Q: The target is a fungal rhamnose mutarotase, with this sequence: MPETRRIGQIIRLKPECLQAYKDCHAAAWPAVLKQIKDCNISDYSIYFDDRSYTLFATMKWTGTDFEADMESMKANPEVRRWWEMTDSMQETLVDGSTGSTDSKGWWKDLEEVFRCE

The starting minibinder is: DEESEELSKLRSRIRVYIFWLQNIAKESGNKKAEAILAPFAKRFKENAEDIEELEEIYEELIALKRYLIYQ

Predicted starting complex, target first:
């Protein structure tokens, strides 16, 4: 059964990596962009707050099996290579997490408190 | 110390640009860019403790990014 899920997440950006982070997202790898689409993710935006050095991500998921889609994402070698690079620029807010493939998560999930369709 | 911290931060930025640009060049089939980027990993490793050389490497990578990405 198809579902619509909205996801909001935060993580800290290492200050020395701001320009590198912006640069690599200006030309993200095509294989990564394809996997995001294949996993039913759309309207994916990352915002940056320069006072707290916090990255805010929002995205929409419209698939049928969220866990299967996330496992497909984690299984993709190109996504893993991409995440290794982007993880190196970030400081996680998830205690004990070792990276984007850790089952604890890497970006901290936020509670949705309001939505207007 | 502060020099050691600055060296660590500079290495972190250099690693990202080398990795990112190498993959871009490879995926686009840009053999000229691949050849230009090839010596950077070795230069980086050989000079990892030399802040002045790392600053030069970084500036060269930024110039190369502008040529490859924003051309």
């Amino acid at each position: 059964m198809p579902e619509t899920r909205r996801i909001g997440q935060i993580i800290r950006l290492k200050p020395e990596c701001l320009q590198a982070y912006k640069d690599c997202h200006a030309a993200a790898w095509p294989a990564v962009l394809k996997q995001i689409k294949d996993c039913n993710i759309s309207d994916y935006s990352i915002y940056f707050d320069d006072r707290s050095y916090t990255l805010f991500a929002t995205m929409k998921w419209t698939g049928t099996d969220f866990e299967a889609d996330m496992e497909s994402m984690k299984a993709n070698p190109e996504v893993r290579r991409w995440w290794e690079m982007t993880d190196s620029m970030q400081e996680t807010l998830v205690d004990g997490s070792t990276g984007s493939t850790d089952s604890k998560g890497w970006w901290k999930d936020l509670e949705e408190v309001f939505r207007c369709e | 110390d502060e020099e050691s911290e600055e060296l660590s931060k500079l290495r972190s930025r250099i690693r990202v640009y080398i990795f990112w640009l190498q993959n871009i060049a490879k995926e686009s089939g840009n053999k000229k860019a691949e050849a230009i980027l090839a010596p950077f990993a070795k230069r980086f490793k050989e000079n990892a403790e030399d802040i002045e050389e790392l600053e030069e490497i970084y500036e060269e990578l930024i110039a190369l990014k502008r040529y490859l990405i924003y051309q």

A: All structures and changes in binding described here are predicted, not measured.

Q: The first design is Tyr17Phe, in the binder's first helix. The tyrosine packs against the target's Ala20 and Asp23, hydrogen bonding to the former's backbone and to the latter. True or false: the variant is predicted to bind less tightly than its parent, the starting design.

A: True, far less tightly. Phenylalanine makes no lasting contact, and the binder shifts, with its Trp20 leaving the target's Asp23 and Cys24. Only a hydroxyl is removed, so its hydrogen bonds probably hold the ring in place.

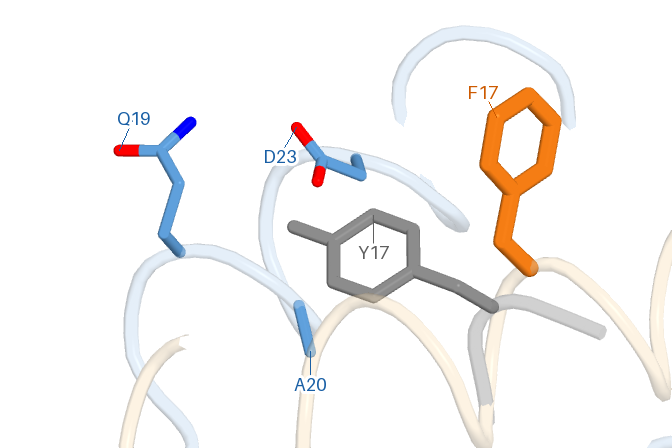
Tyr17Phe, with the old side chain in gray, the new one in orange, and the target's Gln19, Ala20 and Asp23 in blue. In every panel, a dashed line is a polar contact in that particular model; the text counts only contacts that most of the models share.

Q: Asn23, on the same binder helix, lies against the target's Trp29 and hydrogen bonds to its Arg81. Would Asn23His be expected to bind less well than the parent?

A: No, about as well. Histidine stays against Trp29 and bonds to the target's Glu78 instead, so one polar link may substitute for another. The parent is unchanged.

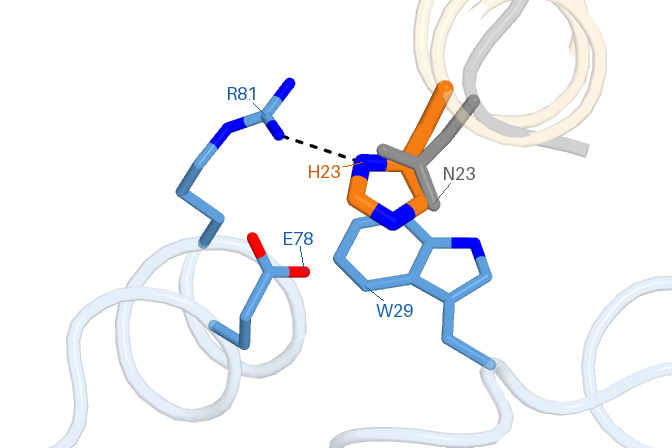
Asn23His with the target's Trp29, Glu78 and Arg81.

Q: Arg13, in the binder's first helix, packs against the target's Glu16. Can Arg13Val be regarded as beneficial?

A: Yes, it is predicted to strengthen binding, and this design becomes the parent. Valine also touches Glu16, so the contacts don't explain the gain. Arginine had no salt bridge there, and a compact side chain may provide the same packing with less flexibility to give up.

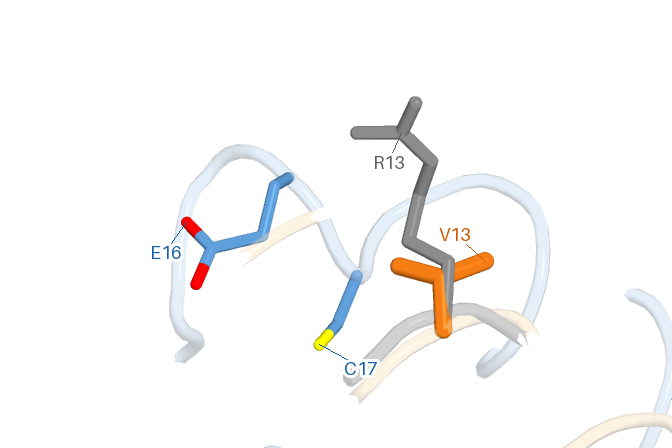
Arg13Val with the target's Glu16 and Cys17.

Q: In the binder's third helix, Lys65 packs against the target's Asp23 and forms a salt bridge with it. Does Lys65Asn strengthen the binder's hold?

A: No, predicted binding gets much weaker. Asparagine still touches Asp23 and hydrogen bonds to it, but a short, neutral amide seems a poor replacement for a positive charge.

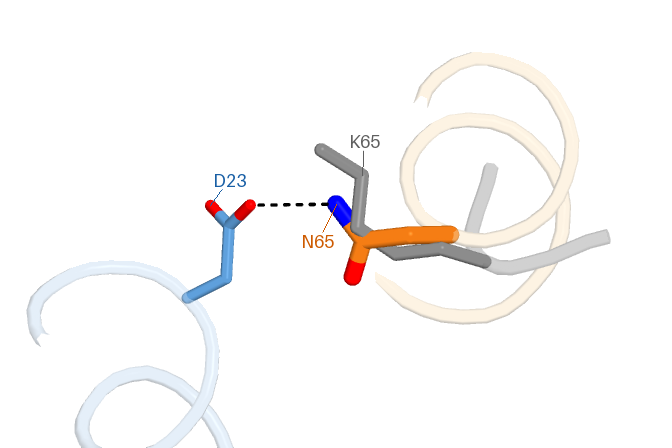
Lys65Asn with the target's Asp23.

Q: Lys65Glu replaces that same salt-bridging lysine. Does the variant retain, exceed or fall short of the parent's predicted binding?

A: It falls far short, and the model cannot place the binder reliably. Glutamate would put a negative charge beside the target's Asp23, probably turning attraction into repulsion.

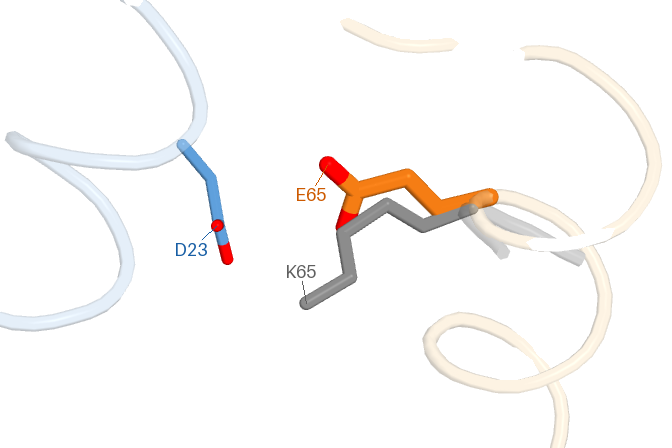
Lys65Glu, laid onto the earlier design's pose, with the target's Asp23.

Q: Tyr17Met changes the binder's tyrosine that bonds to the target's Ala20 and Asp23. Does it improve binding, or is it a liability?

A: It is a severe liability in the prediction. Methionine finds no stable contact, and the binder's Trp20 loses its hold on the target's Ala27 and Trp29. A flexible, nonpolar chain presumably cannot replace the tyrosine's hydrogen bonds.

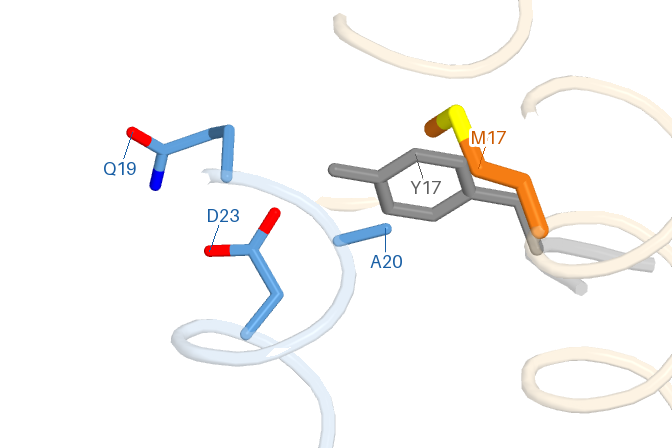
Tyr17Met with the target's Gln19, Ala20 and Asp23.

Q: Trp20, in the binder's first helix, rests against the target's Asp23, Cys24, Trp29 and Met85 and hydrogen bonds to the backbone of its Ala27. True or false: Trp20Leu is expected to bind less tightly than the parent.

A: False; binding is roughly equal, and the parent stays. Leucine keeps Asp23, Cys24 and Met85 while losing Trp29 and the hydrogen bond, and the binder's Tyr70 gains packing against that aspartate. The large indole ring appears dispensable.

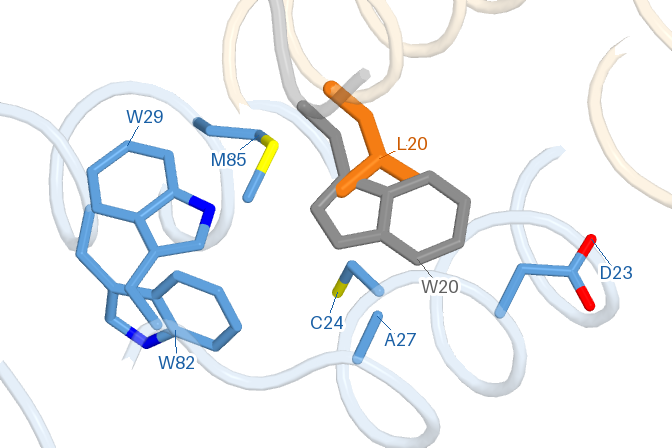
Trp20Leu with the target's Asp23, Cys24, Ala27, Trp29, Trp82 and Met85.

Q: Would Tyr17Leu, again replacing the binder's link to the target's Ala20 and Asp23, bind less well than the parent?

A: Yes, far less well by prediction, and no dependable arrangement of the complex emerges. Leucine is shorter and has no hydroxyl, so it probably cannot anchor the helix there.

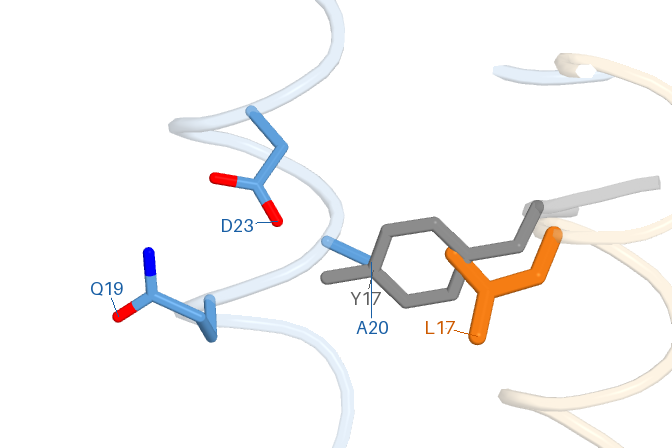
Tyr17Leu with the target's Gln19, Ala20 and Asp23.

Q: Tyr17Gln puts an amide in place of the ring and hydroxyl that meet those two target residues. Can it be regarded as beneficial?

A: No, it is predicted to be highly detrimental, and the binder's placement is again uncertain. Glutamine can form hydrogen bonds, so polarity alone seems insufficient. The site likely needs a hydroxyl held at the end of a rigid ring.

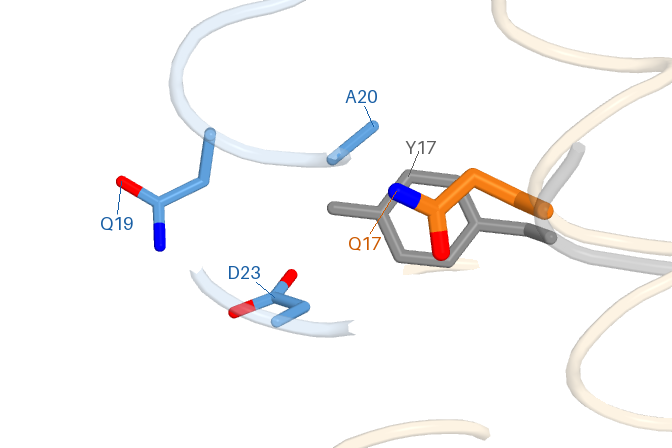
Tyr17Gln with the target's Gln19, Ala20 and Asp23.

Q: Ser12, in the binder's first helix, only grazes the target's Glu16. Does Ser12Asn strengthen the hold?

A: No, computed binding stays roughly where it was, and the edit is not kept. Asparagine reaches the backbone of the target's Ser88, but a hydrogen bond at the edge of the interface may be worth little more than one to water.

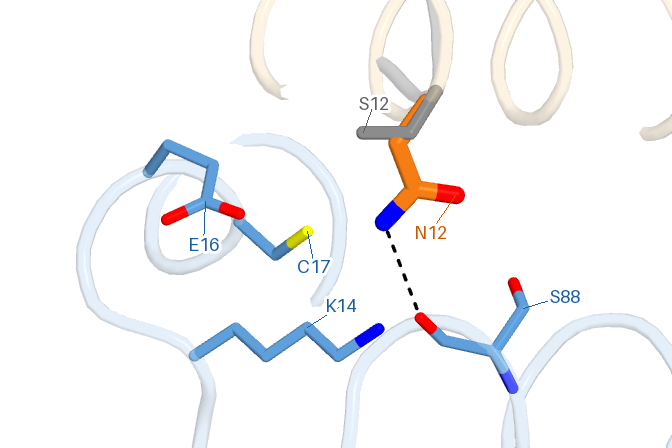
Ser12Asn with the target's Lys14, Glu16, Cys17 and Ser88.

Q: Glu27, late in the binder's first helix, sits near another negative charge, the target's Glu78. Does Glu27Pro retain, exceed or fall short of the parent's binding?

A: It is predicted to retain it, and the parent stands. Proline has no persistent target contact, while the binder's Trp20 gains a backbone hydrogen bond with the target's Trp29. Either the repulsion is mild, or proline's strain on the helix offsets its removal.

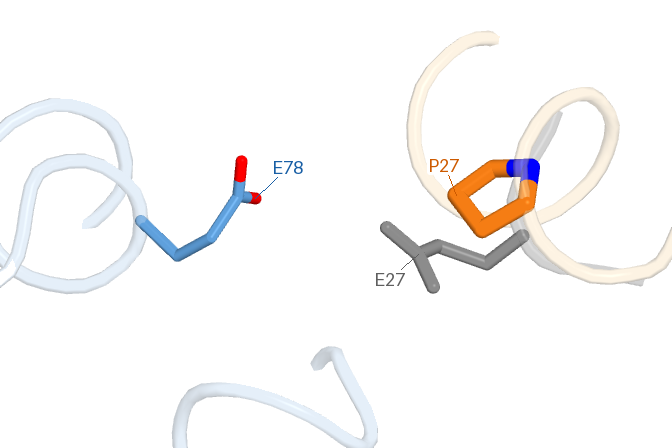
Glu27Pro with the target's Glu78.

Q: Asn23Trp replaces the binder's asparagine that meets the target's Trp29 and Arg81. Is that an improvement or a liability?

A: A major liability, according to the model. The new tryptophan touches the target's Trp29 and Pro30 and bonds to its Glu78, but the binder's Trp20 and Ile24 both lose contact with Trp29. Histidine makes the same switch to Glu78 without penalty, so bulk is the likelier problem.

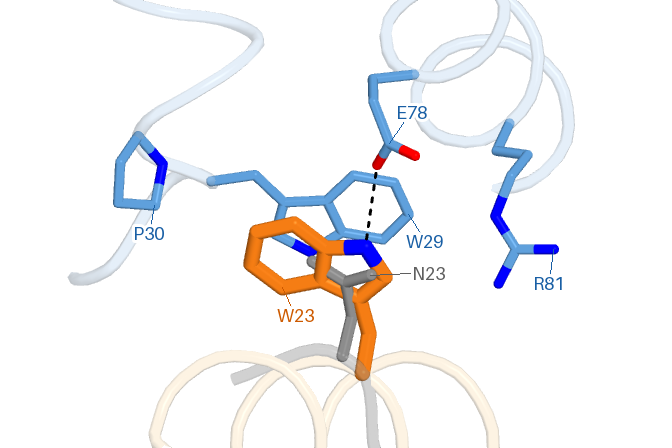
Asn23Trp with the target's Trp29, Pro30, Glu78 and Arg81.

Q: Trp20His replaces the binder's tryptophan that contacts the target's Asp23, Cys24, Ala27, Trp29 and Met85. True or false: this design is predicted to bind less tightly than the parent.

A: False; it binds more tightly in the model and becomes the parent, carrying Arg13Val/Trp20His. Histidine keeps Cys24 and Met85 and hydrogen bonds to Trp29. On the binder's third helix, Ile69 gains packing on the target's Asp23 and Ala26, and Tyr70 on that same aspartate. A smaller ring may let this helix settle closer, while supplying a hydrogen bond that leucine cannot.

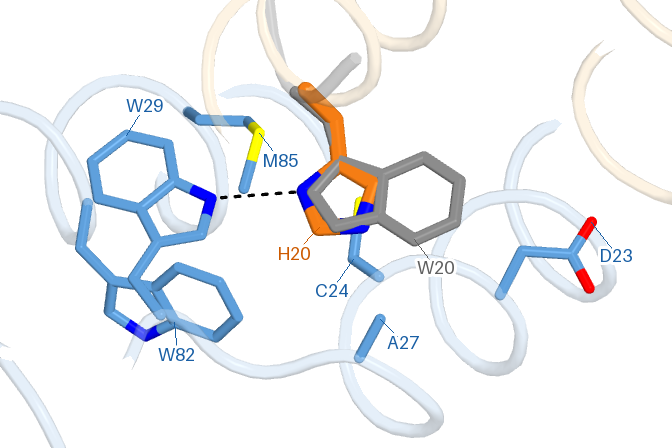
Trp20His with the target's Asp23, Cys24, Ala27, Trp29, Trp82 and Met85.

Q: In this parent, the binder's Asn23 still meets the target's Trp29 and Arg81. Would Asn23His now bind less well?

A: No, about as well in the prediction, so asparagine stays. This time histidine lies against Trp29 with no hydrogen bond to the target, which suggests that the bond to Arg81 contributes little.

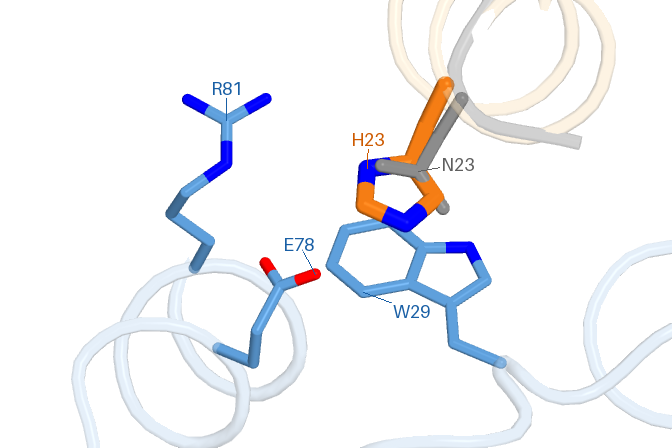
Asn23His with the target's Trp29, Glu78 and Arg81.

Q: Can Lys65Leu, at the binder's salt bridge to the target's Asp23, be regarded as beneficial?

A: No, it is expected to weaken binding. Leucine still packs against the aspartate, but the salt bridge is gone and the binder's Ile69 loses its contact there. As with asparagine and glutamate, the missing positive charge is the likely cause.

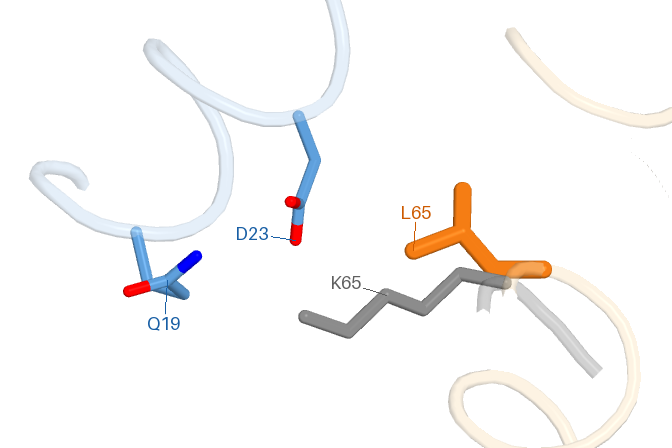
Lys65Leu with the target's Gln19 and Asp23.

Q: Ile69, near the end of the binder's third helix, covers the target's Asp23, Ala26 and Ala27. Does Ile69Val strengthen the hold?

A: No, modelled binding gets weaker. Valine keeps none of those contacts consistently, and the binder's neighboring Tyr70 loses its hold on Asp23 and Ala26. Isoleucine's extra carbon seems necessary to reach the small alanines and seat this end of the helix.

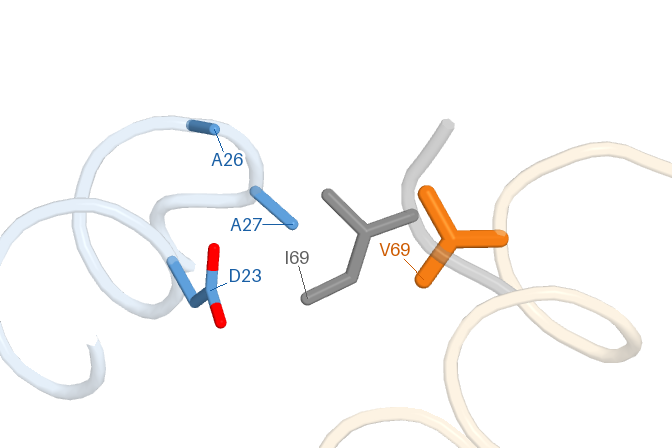
Ile69Val with the target's Asp23, Ala26 and Ala27.

Q: Asn23Gln lengthens the binder's side chain beside the target's Trp29 and Arg81. Does it retain, exceed or fall short of the parent's predicted binding?

A: It retains it and is not carried forward. Glutamine keeps both contacts and adds a hydrogen bond to the target's Glu78, again suggesting that polar links here count for little.

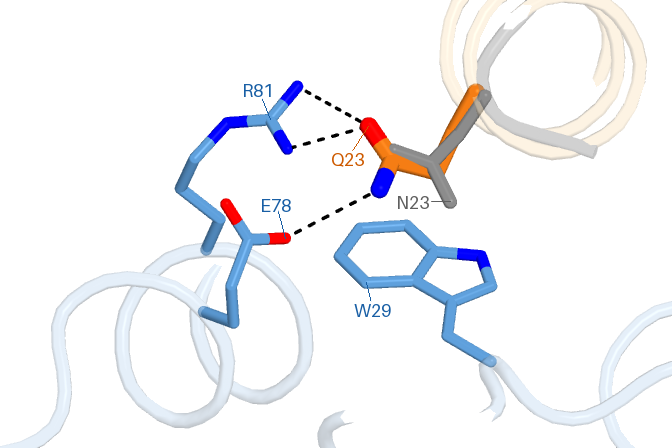
Asn23Gln with the target's Trp29, Glu78 and Arg81.

Q: Glu52, in the binder's third helix, has no regular contact with the target. Does Glu52Ala improve binding, or is it a liability?

A: Neither; it is predicted to be neutral, and the parent stays. Alanine makes no contact either, so the position is probably too remote to matter.

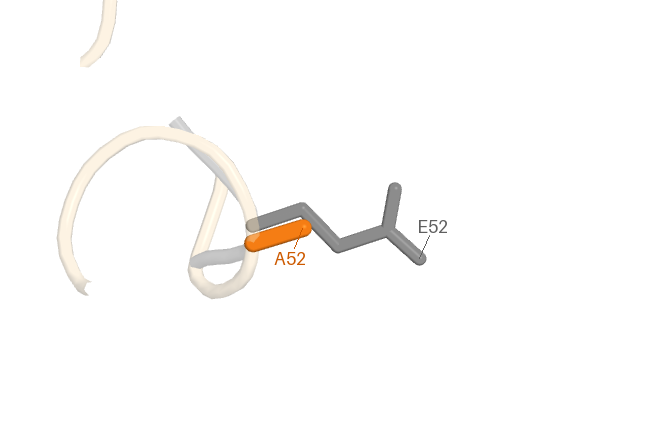
Glu52Ala, with no target residue close enough to be drawn.

Q: Tyr70, in the binder's third helix, packs against the target's Asp23 and Ala26 and hydrogen bonds to that aspartate. True or false: Tyr70Ile is expected to bind less tightly than the parent.

A: True, less tightly. Isoleucine makes no sustained contact, and the binder's Ile69 slips off Asp23 and Ala26. Positions 69 and 70 appear to support each other, since editing either costs contacts at both.

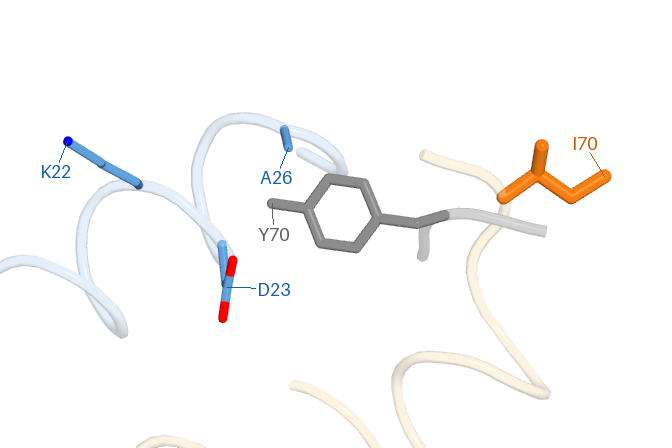
Tyr70Ile with the target's Lys22, Asp23 and Ala26.

Q: Which design is best overall?

A: Arg13Val/Trp20His, which is predicted to bind far better than the start, with a confidently modelled interface. Its sequence is: DEESEELSKLRSVIRVYIFHLQNIAKESGNKKAEAILAPFAKRFKENAEDIEELEEIYEELIALKRYLIYQ

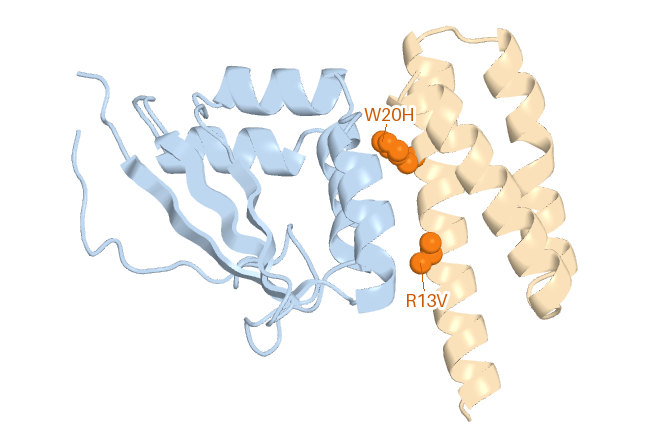
The final complex, with the target in pale blue, the binder in pale orange, and the side chains changed by Arg13Val/Trp20His as orange spheres.

Q: What does this target want from a binder?

A: The predictions favor surrounding the target's Asp23 with the binder's Tyr17, Lys65, Ile69 and Tyr70. That means tyrosines for packing and hydrogen bonds, a positive charge for the salt bridge, and an aliphatic side chain long enough to reach the target's Ala26 and Ala27.

They also favor a compact valine at binder position 13 and histidine at 20, where a small polar ring both packs and bonds to the target's Trp29. The binder's Val16 and Phe19 lie against the target's Met85 and nearby residues, though no edit tests them. Binder position 23 accepts moderately sized polar side chains, and the edits at 12, 27 and 52 make little difference.

The changes to avoid, as predicted, are replacing either of those tyrosines, removing or reversing the charge at 65, shortening Ile69, and putting something as bulky as tryptophan at binder position 23.